Q: What surface of the target does this binder cover?

A: The target is the TusC homolog from Haemophilus influenzae. The binder covers a largely hydrophobic patch, where an alanine-rich helix lies beside strands, with charged residues around the rim. All structures and outcomes here are a structural model's predictions, plausible but untested by experiment.

Q: Here is the target sequence: MKIAFLFRTSPHGTSISREGLDAILAATAFCEPNDIGIFFIDDGVLNLIDNQQPEIIQQKDFIRTFKLLDLYDVEQRFICTASLQKFKLDNRELILSCEKIDRSLLLEKLNQAGKLFTF

And here is the starting 66-residue minibinder: MSEKIEELAEKFIQMLKNGASEEEVQEVYEELKKEIENDEDADDEDYFLLYFLGKAFYFYFNVYLN

Predicted structure:
């Protein structure tokens, strides 16, 4: 894994999550899909929950960008189980499928990345 | 999407992958932008492509290489 993108902040009231998605999409232009990893931890898990406020227009573009990741075969997507449980979202449908893993394993995978960008 | 737009987009992507200079890639980007803006049949997907490649340009030269 050459590049890891870590989402750890809520989408609410900020454009940081949009910047993270734009960065992932940008990386697909010059990196192989199998070299890219996407990670969600802490408040970052909220990025994958539909009906997040405050802006419908930003959320629509966010979902559209995530669906393009499927089209570019970015399949290495991980989400922290404990973080989902903290928000009582462990059974909630995610707008993008992710492998649910322990926090310790998620951090271990991040440590193996060549470059790490956080959002 | 017209054949010319596809050609320019592919050229842009290959130049990034092959390590072309920022100036060279910027010239291809501006040519693509002009082609889309002059195309009466350009749709939302053409303009999304332009947005996507603009973000790739910025990230590659200002973030990824540093």
């Amino acid at each position: 894994m050459k590049i890891a993108f870590l989402f750890r902040t809520s989408p609410h009231g900020t454009s940081i999550s949009r910047e993270g998605l734009d960065a992932i999409l940008a990386a697909t232009a010059f990196c192989e899909p199998n070299d890219i990893g996407i990670f969600f931890i802490d408040d970052g898990v909220l990025n994958l929950i539909d009906n997040q406020q405050p802006e419908i227009i930003q959320q629509k573009d966010f979902i559209r960008t995530f669906k393009l990741l499927d089209l570019y075969d970015v399949e290495q997507r991980f989400i922290c189980t404990a973080s989902l449980q903290k928000f009582k979202l462990d059974n909630r449908e995610l707008i993008l499928s992710c492998e649910k893993i322990d926090r310790s394993l998620l951090l271990e995978k991040l440590n193996q990345a060549g470059k790490l960008f956080t959002f | 999407m017209s054949e010319k737009i596809e050609e320019l987009a592919e050229k842009f992507i290959q130049m990034l992958k092959n390590g072309a200079s920022e100036e060279e890639v910027q010239e291809v980007y501006e040519e693509l932008k002009k082609e889309i803006e002059n195309d009466e049949d350009a749709d939302d997907e053409d303009y999304f492509l332009l947005y996507f490649l603009g973000k790739a340009f910025y990230f590659y030269f200002n973030v990824y290489l540093n």

How do they meet?

A: Mostly through binder helix 3. Its F48 rests on target L68, F52 on L25 and A29, and A56 on A26, while K55 forms a salt bridge with target D22. Binder F59 lies among target F5, A23, A26, F30 and F117. Binder K17, Y60 and Y64 also gather around target F30.

Q: Is the design a worse binder after A56F and F59I?

A: Yes, it is predicted to bind far worse, with no reliable placement on the target. A ring replacing the small A56 may crowd target A26, and isoleucine may fit F59's hydrophobic site poorly. Either mutation could be responsible.

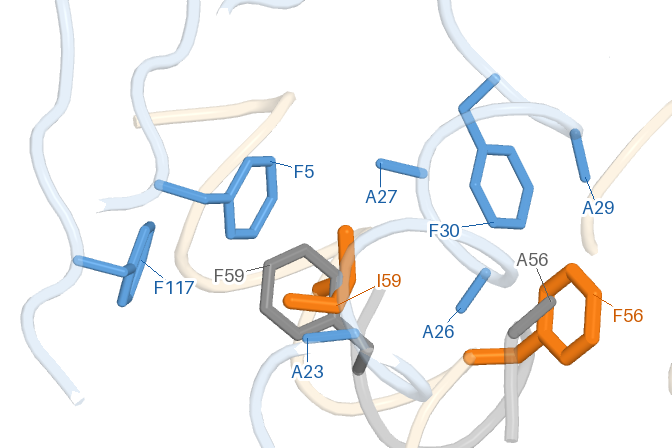
Binder F59I and A56F, old side chains gray and new ones orange, appear with target residues in blue, including A26, F30 and F117. Each close-up shows one of several predicted models, with close polar atoms joined by dashes; a bond that most other predictions lack is treated as absent in the text.

Q: Are L16F, K55Y and Y64I likely to make the binder stickier?

A: No, it is likely far less sticky, and its pose becomes uncertain. L16 only grazes target F30, but the other mutations remove the charge paired with target D22 and the ring covering target I3, F30 and K115. Those losses may add up.

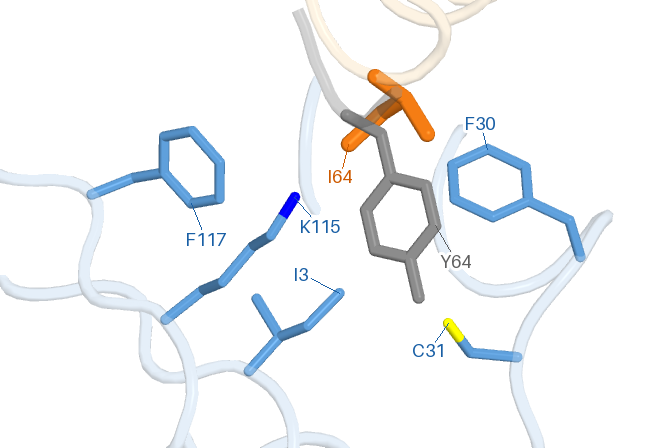
Binder Y64I is shown with target I3, F30, K115 and F117.

Q: Do L16Y and K17I reduce affinity?

A: Yes, predicted affinity falls sharply. Both original helix 1 residues touch target F30, L16 only lightly. A larger ring and a branched side chain may fit badly there, though no dependable pose confirms it.

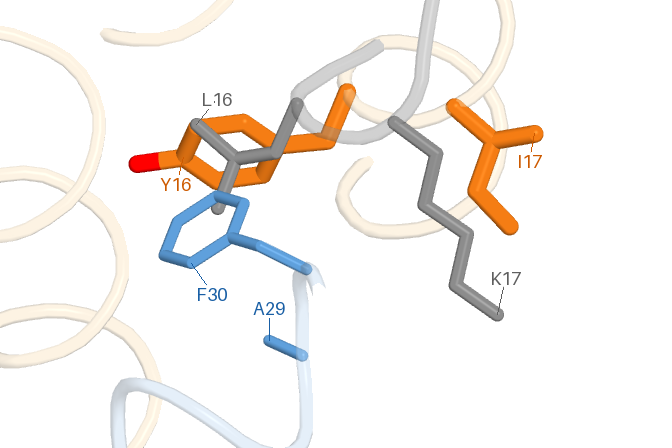
Binder L16Y and K17I are shown beside target A29 and F30.

Q: Is it a worse binder after D44L and F52M?

A: Yes, it is predicted to bind worse, without a settled pose. Binder D44 has no lasting target contact, while F52 covers target L25 and A29. Flexible methionine may hold that surface less firmly.

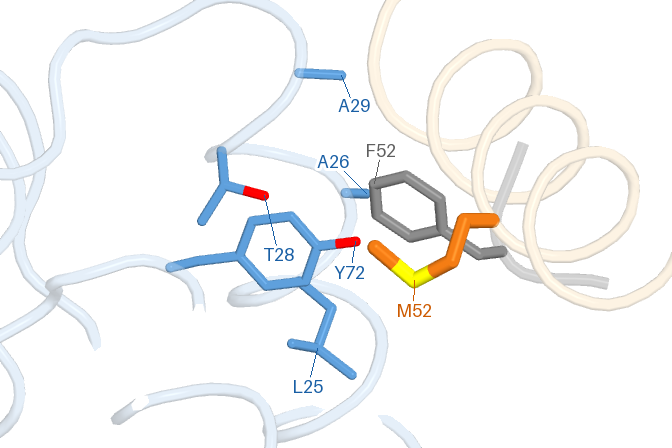
Binder F52M is shown with target L25, A26 and A29.

Q: Should F12V, I36V, Y51D and F52I make it stickier?

A: No, it is expected to be less sticky. Binder D51 loses tyrosine's light touch on target R18 and D22, and I52 keeps target L25 but not A29. Binder F59 also leaves target F5 and A26, although E45 gains a salt bridge to target R64. Positions 12 and 36 lack steady target contacts, so shrinking them may loosen the binder's own fold.

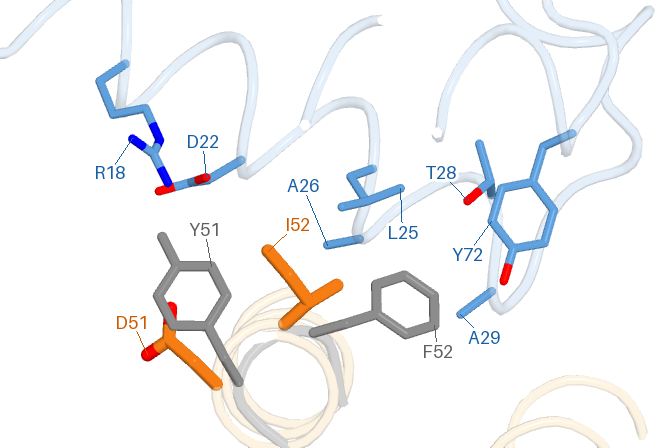
Binder F52I and Y51D are shown with target R18, D22, L25 and A29.

Q: Do F52V, A56W and Y64M lower affinity?

A: Yes, the modelled drop is large, and the binder has no trustworthy placement. Two aromatic contacts give way to smaller side chains, while tryptophan replaces the alanine against target A26. Crowding at 56 is again plausible.

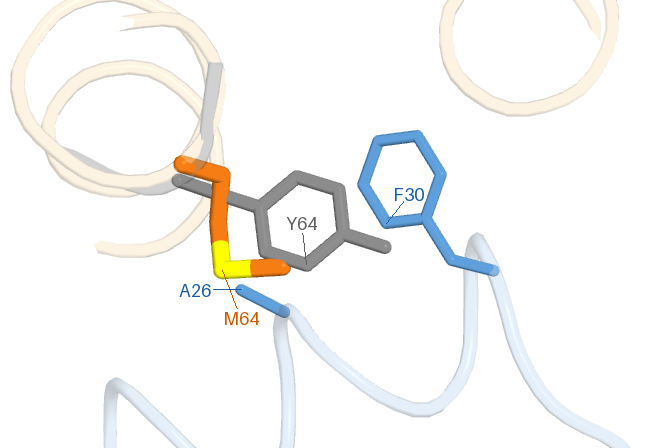
Binder Y64M is shown with target A26 and F30, with the old binder laid onto the new pose.

Q: Does it bind worse with L16M and K55N?

A: No, it is predicted to bind about the same, so the starting design remains the incumbent, the best so far. Binder M16 settles against target F30, and N55 swaps the salt bridge for a hydrogen bond to target D22's backbone. Binder D44 pairs with target R64, but F59 loses target F5 and A23. Gains and losses may cancel.

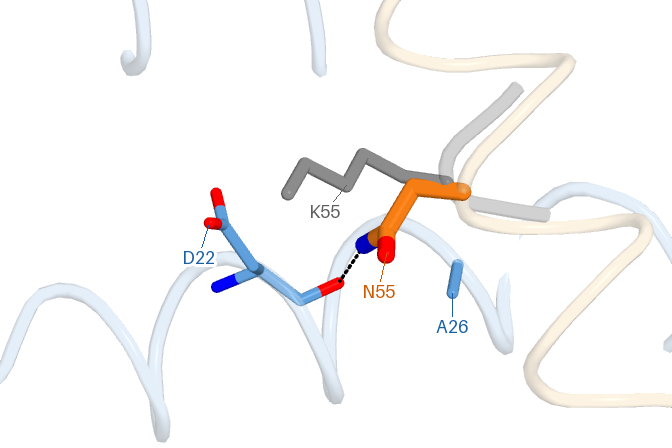
Binder K55N is shown with target D22 and A26.

Q: Are F52I, F59L and V63G likely to make it stickier?

A: Yes, it is predicted to be far stickier, and this becomes the incumbent. Binder I52 lies against target D22, L25 and A26, L59 retains target A23, F30 and F117, and G63 just brushes target K115 and F117. Binder Y51 gains packing on target D22 and K55 a salt bridge to target E19, though Y64 loses target I3 and its hydrogen bond to K115. Together, the smaller side chains may let helix 3 seat better.

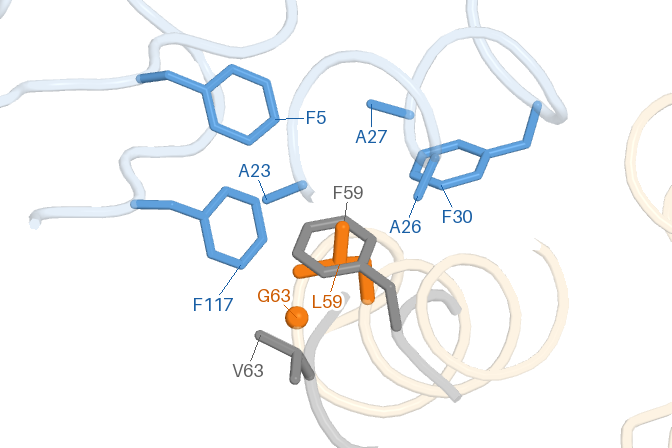
Binder F59L and V63G are shown with target A23, F30 and F117.

Q: Do I13K, S21P and E23A reduce affinity?

A: No, computed affinity is about level, and the incumbent stays. Binder K13 contacts target A29 more fully than isoleucine does, but K55 loses its bridge to target E19. Binder positions 21 and 23 stay out of steady contact.

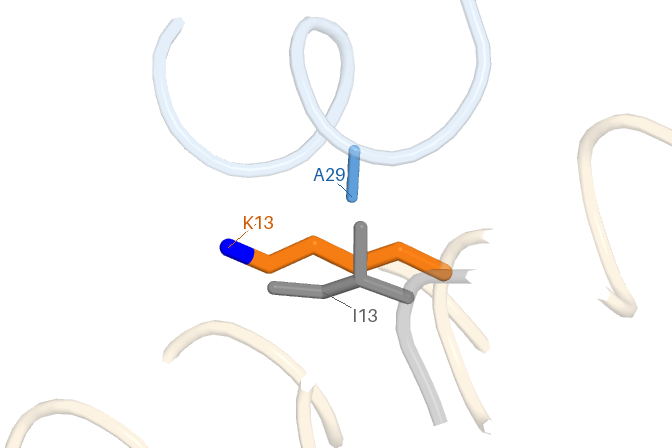
Binder I13K is shown beside target A29.

Q: Is it worse than the incumbent after Y51D, I52W and L59F?

A: Yes, far worse in the prediction, with no credible pose. The tyrosine that hydrogen-bonds to target D22 is gone, and large rings return to 52 and 59, possibly pushing helix 3 off the target helix.

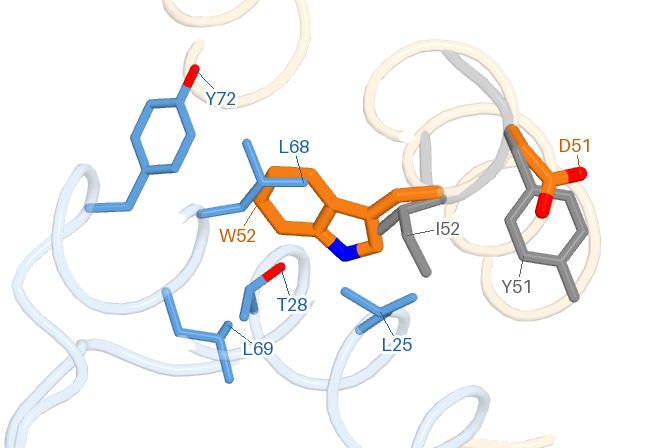
Binder I52W and Y51D are shown with target L25, L68 and Y72, with the old binder laid onto the new pose.

Q: Should K17R and E23A make it stickier?

A: Yes, it is expected to be slightly stickier, and both mutations carry forward. Where K17 rests on target A29, R17 hydrogen-bonds to the backbone of target T28 and A29, lies against F30 and pairs with E32. Arginine's broad charged head suits the exposed carbonyls at a helix end. Binder A23 has no steady contact, so R17 is the likelier contributor, though it is not tested alone.

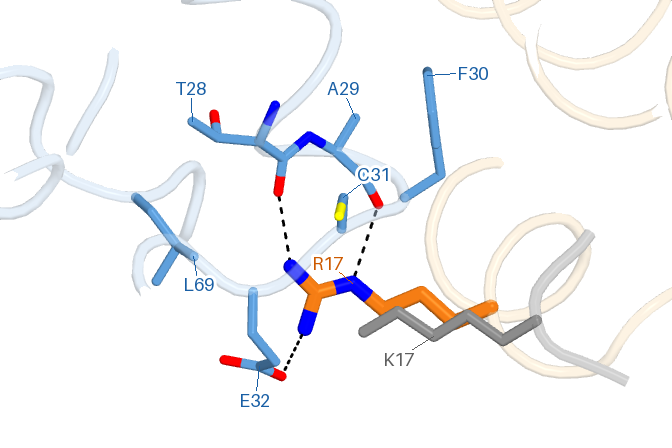
Binder K17R is shown with target T28, A29, F30 and E32.

Q: Do I13K, V25T and N66Q lower affinity?

A: No, they raise predicted affinity, giving a new incumbent. Binder position 13 still touches target A29, 66 keeps its backbone hydrogen bond to target K115, and 25 has no stable contact. Binder L59 gains target A27, but the contacts explain little else.

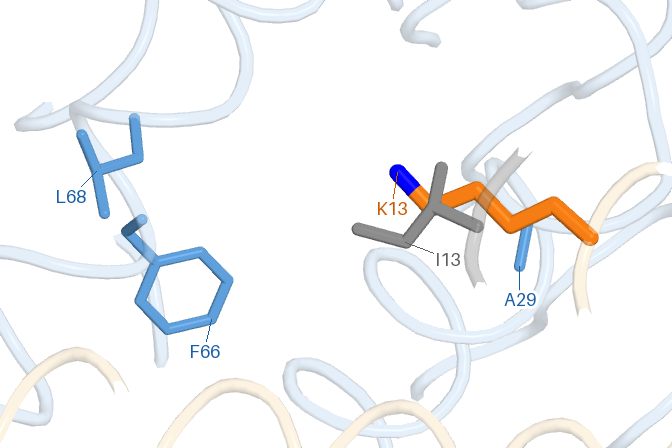
Binder I13K is shown with target A29, F66 and L68.

Q: Is it a worse binder after L59F and Q66N?

A: Yes, it is predicted to bind far worse. L59 reaches target F5, A23, A27, F30 and F117, whereas F59 reaches only A23 and A26. Binder Y64 also loses target I3, F30 and K115. Position 66 keeps its hydrogen bond, so the likelier cause is the ring at 59 displacing helix 3.

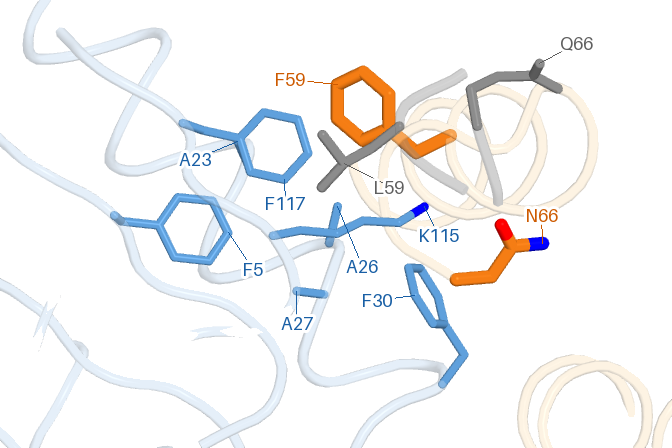
Binder L59F and Q66N are shown with target A23, F30, K115 and F117.

Q: Are R17H, F48W, Y60L and L65R likely to make it stickier?

A: No, it is modelled as far less sticky, with no clear placement. Histidine probably cannot span arginine's bonds to target T28 and A29, and Y60L removes a ring from target F30. Binder F48 and L65 only skim the target, but their replacements could also matter.

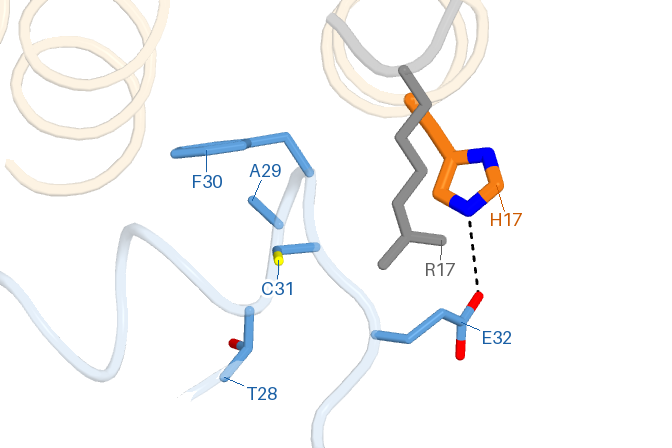
Binder R17H is shown with target T28, A29, F30 and E32.

Q: Do A20D, S21P and E27R reduce affinity?

A: Yes, predicted affinity drops greatly, although none of these loop and helix 2 positions steadily touches the target. Binder L59 loses target A27, and Y64 loses target I3 and F30, despite gains at K55 and Q66. The mutations may shift how the binder's helices sit together.

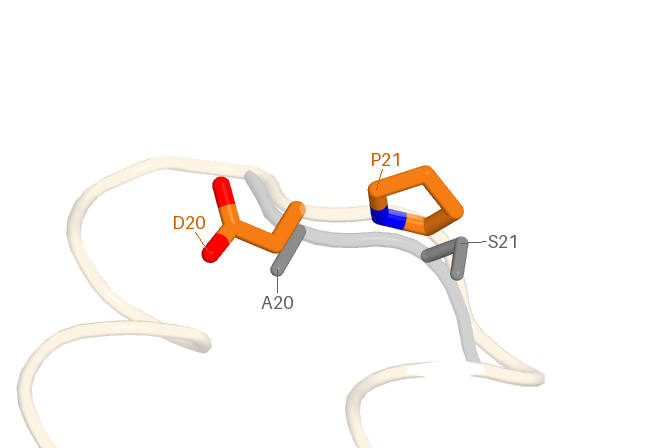
Binder A20D and S21P are shown, with no target residue close enough to draw.

Q: Does it bind worse with E40P, D46S, Y51D and Y58H?

A: No, it is predicted to bind better, and all four join the incumbent. Binder D51 gives up tyrosine's hydrogen bond to target D22 and forms a salt bridge with target R64, while K55 pairs with D22. Each also sits near a like charge, but the alternating network may be favorable overall. The other three positions lack steady contacts, yet may matter, since Y51D also appears in two losing trials.

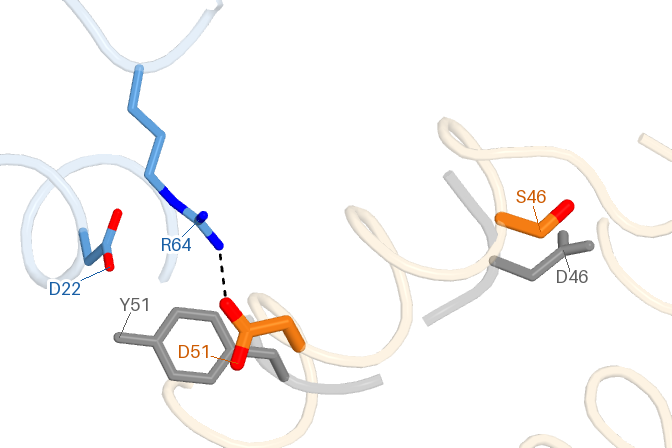
Binder Y51D and D46S are shown with target D22 and R64.

Q: Should E6A and Y47W make it stickier?

A: No, predicted binding is about unchanged, and the incumbent stays. Neither position holds a target contact before or after.

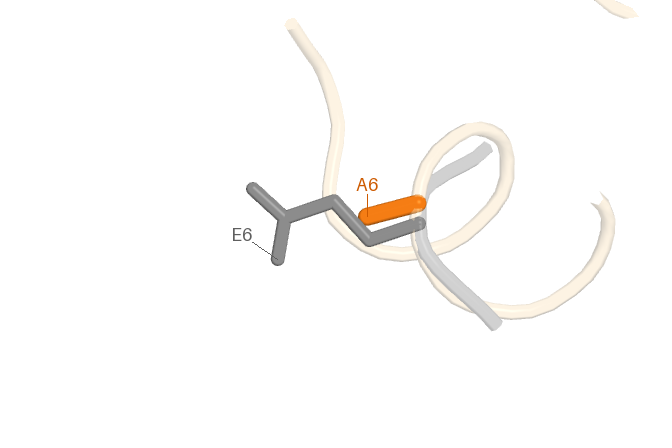
Binder E6A is shown, with no target residue near enough to draw.

Q: Which design is best overall?

A: The incumbent, predicted to bind far better than the start, with a confidently modelled interface. It carries I13K, K17R, E23A, V25T, E40P, D46S, Y51D, F52I, Y58H, F59L, V63G and N66Q.

Its sequence is: MSEKIEELAEKFKQMLRNGASEAETQEVYEELKKEIENDPDADDESYFLLDILGKAFHLYFNGYLQ

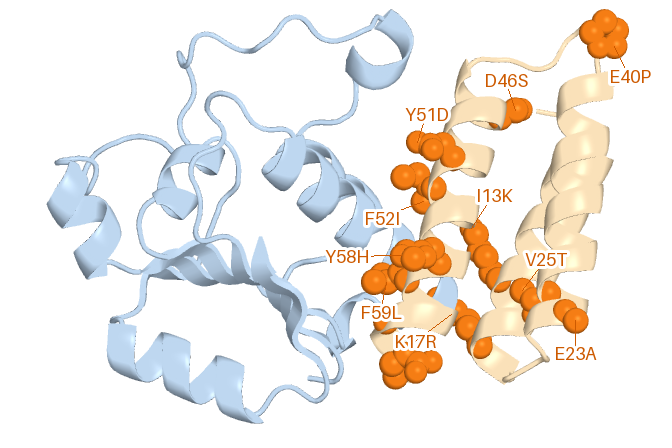
The final complex shows the target in pale blue and the binder in pale orange, with side chains that differ from the start as orange spheres.

Q: What does this target want from a binder?

A: The predictions favor modest hydrophobic side chains along helix 3: I52 against target L25, A56 against A26, and L59 among A23, A27, F30 and F117, with glycine at binder position 63. They favor surrounding target F30 with binder L16, Y60 and Y64, and placing R17 at the target helix's end. At the rim, binder D51 and K55 complement target R64 and D22.

They disfavor designs with bulk at 56, large rings restored at 52 or 59, or the tyrosines at 60 and 64 replaced, and they suggest care around the loop after helix 1. Because the mutations come in groups, these preferences are firmer for combinations than for any single residue.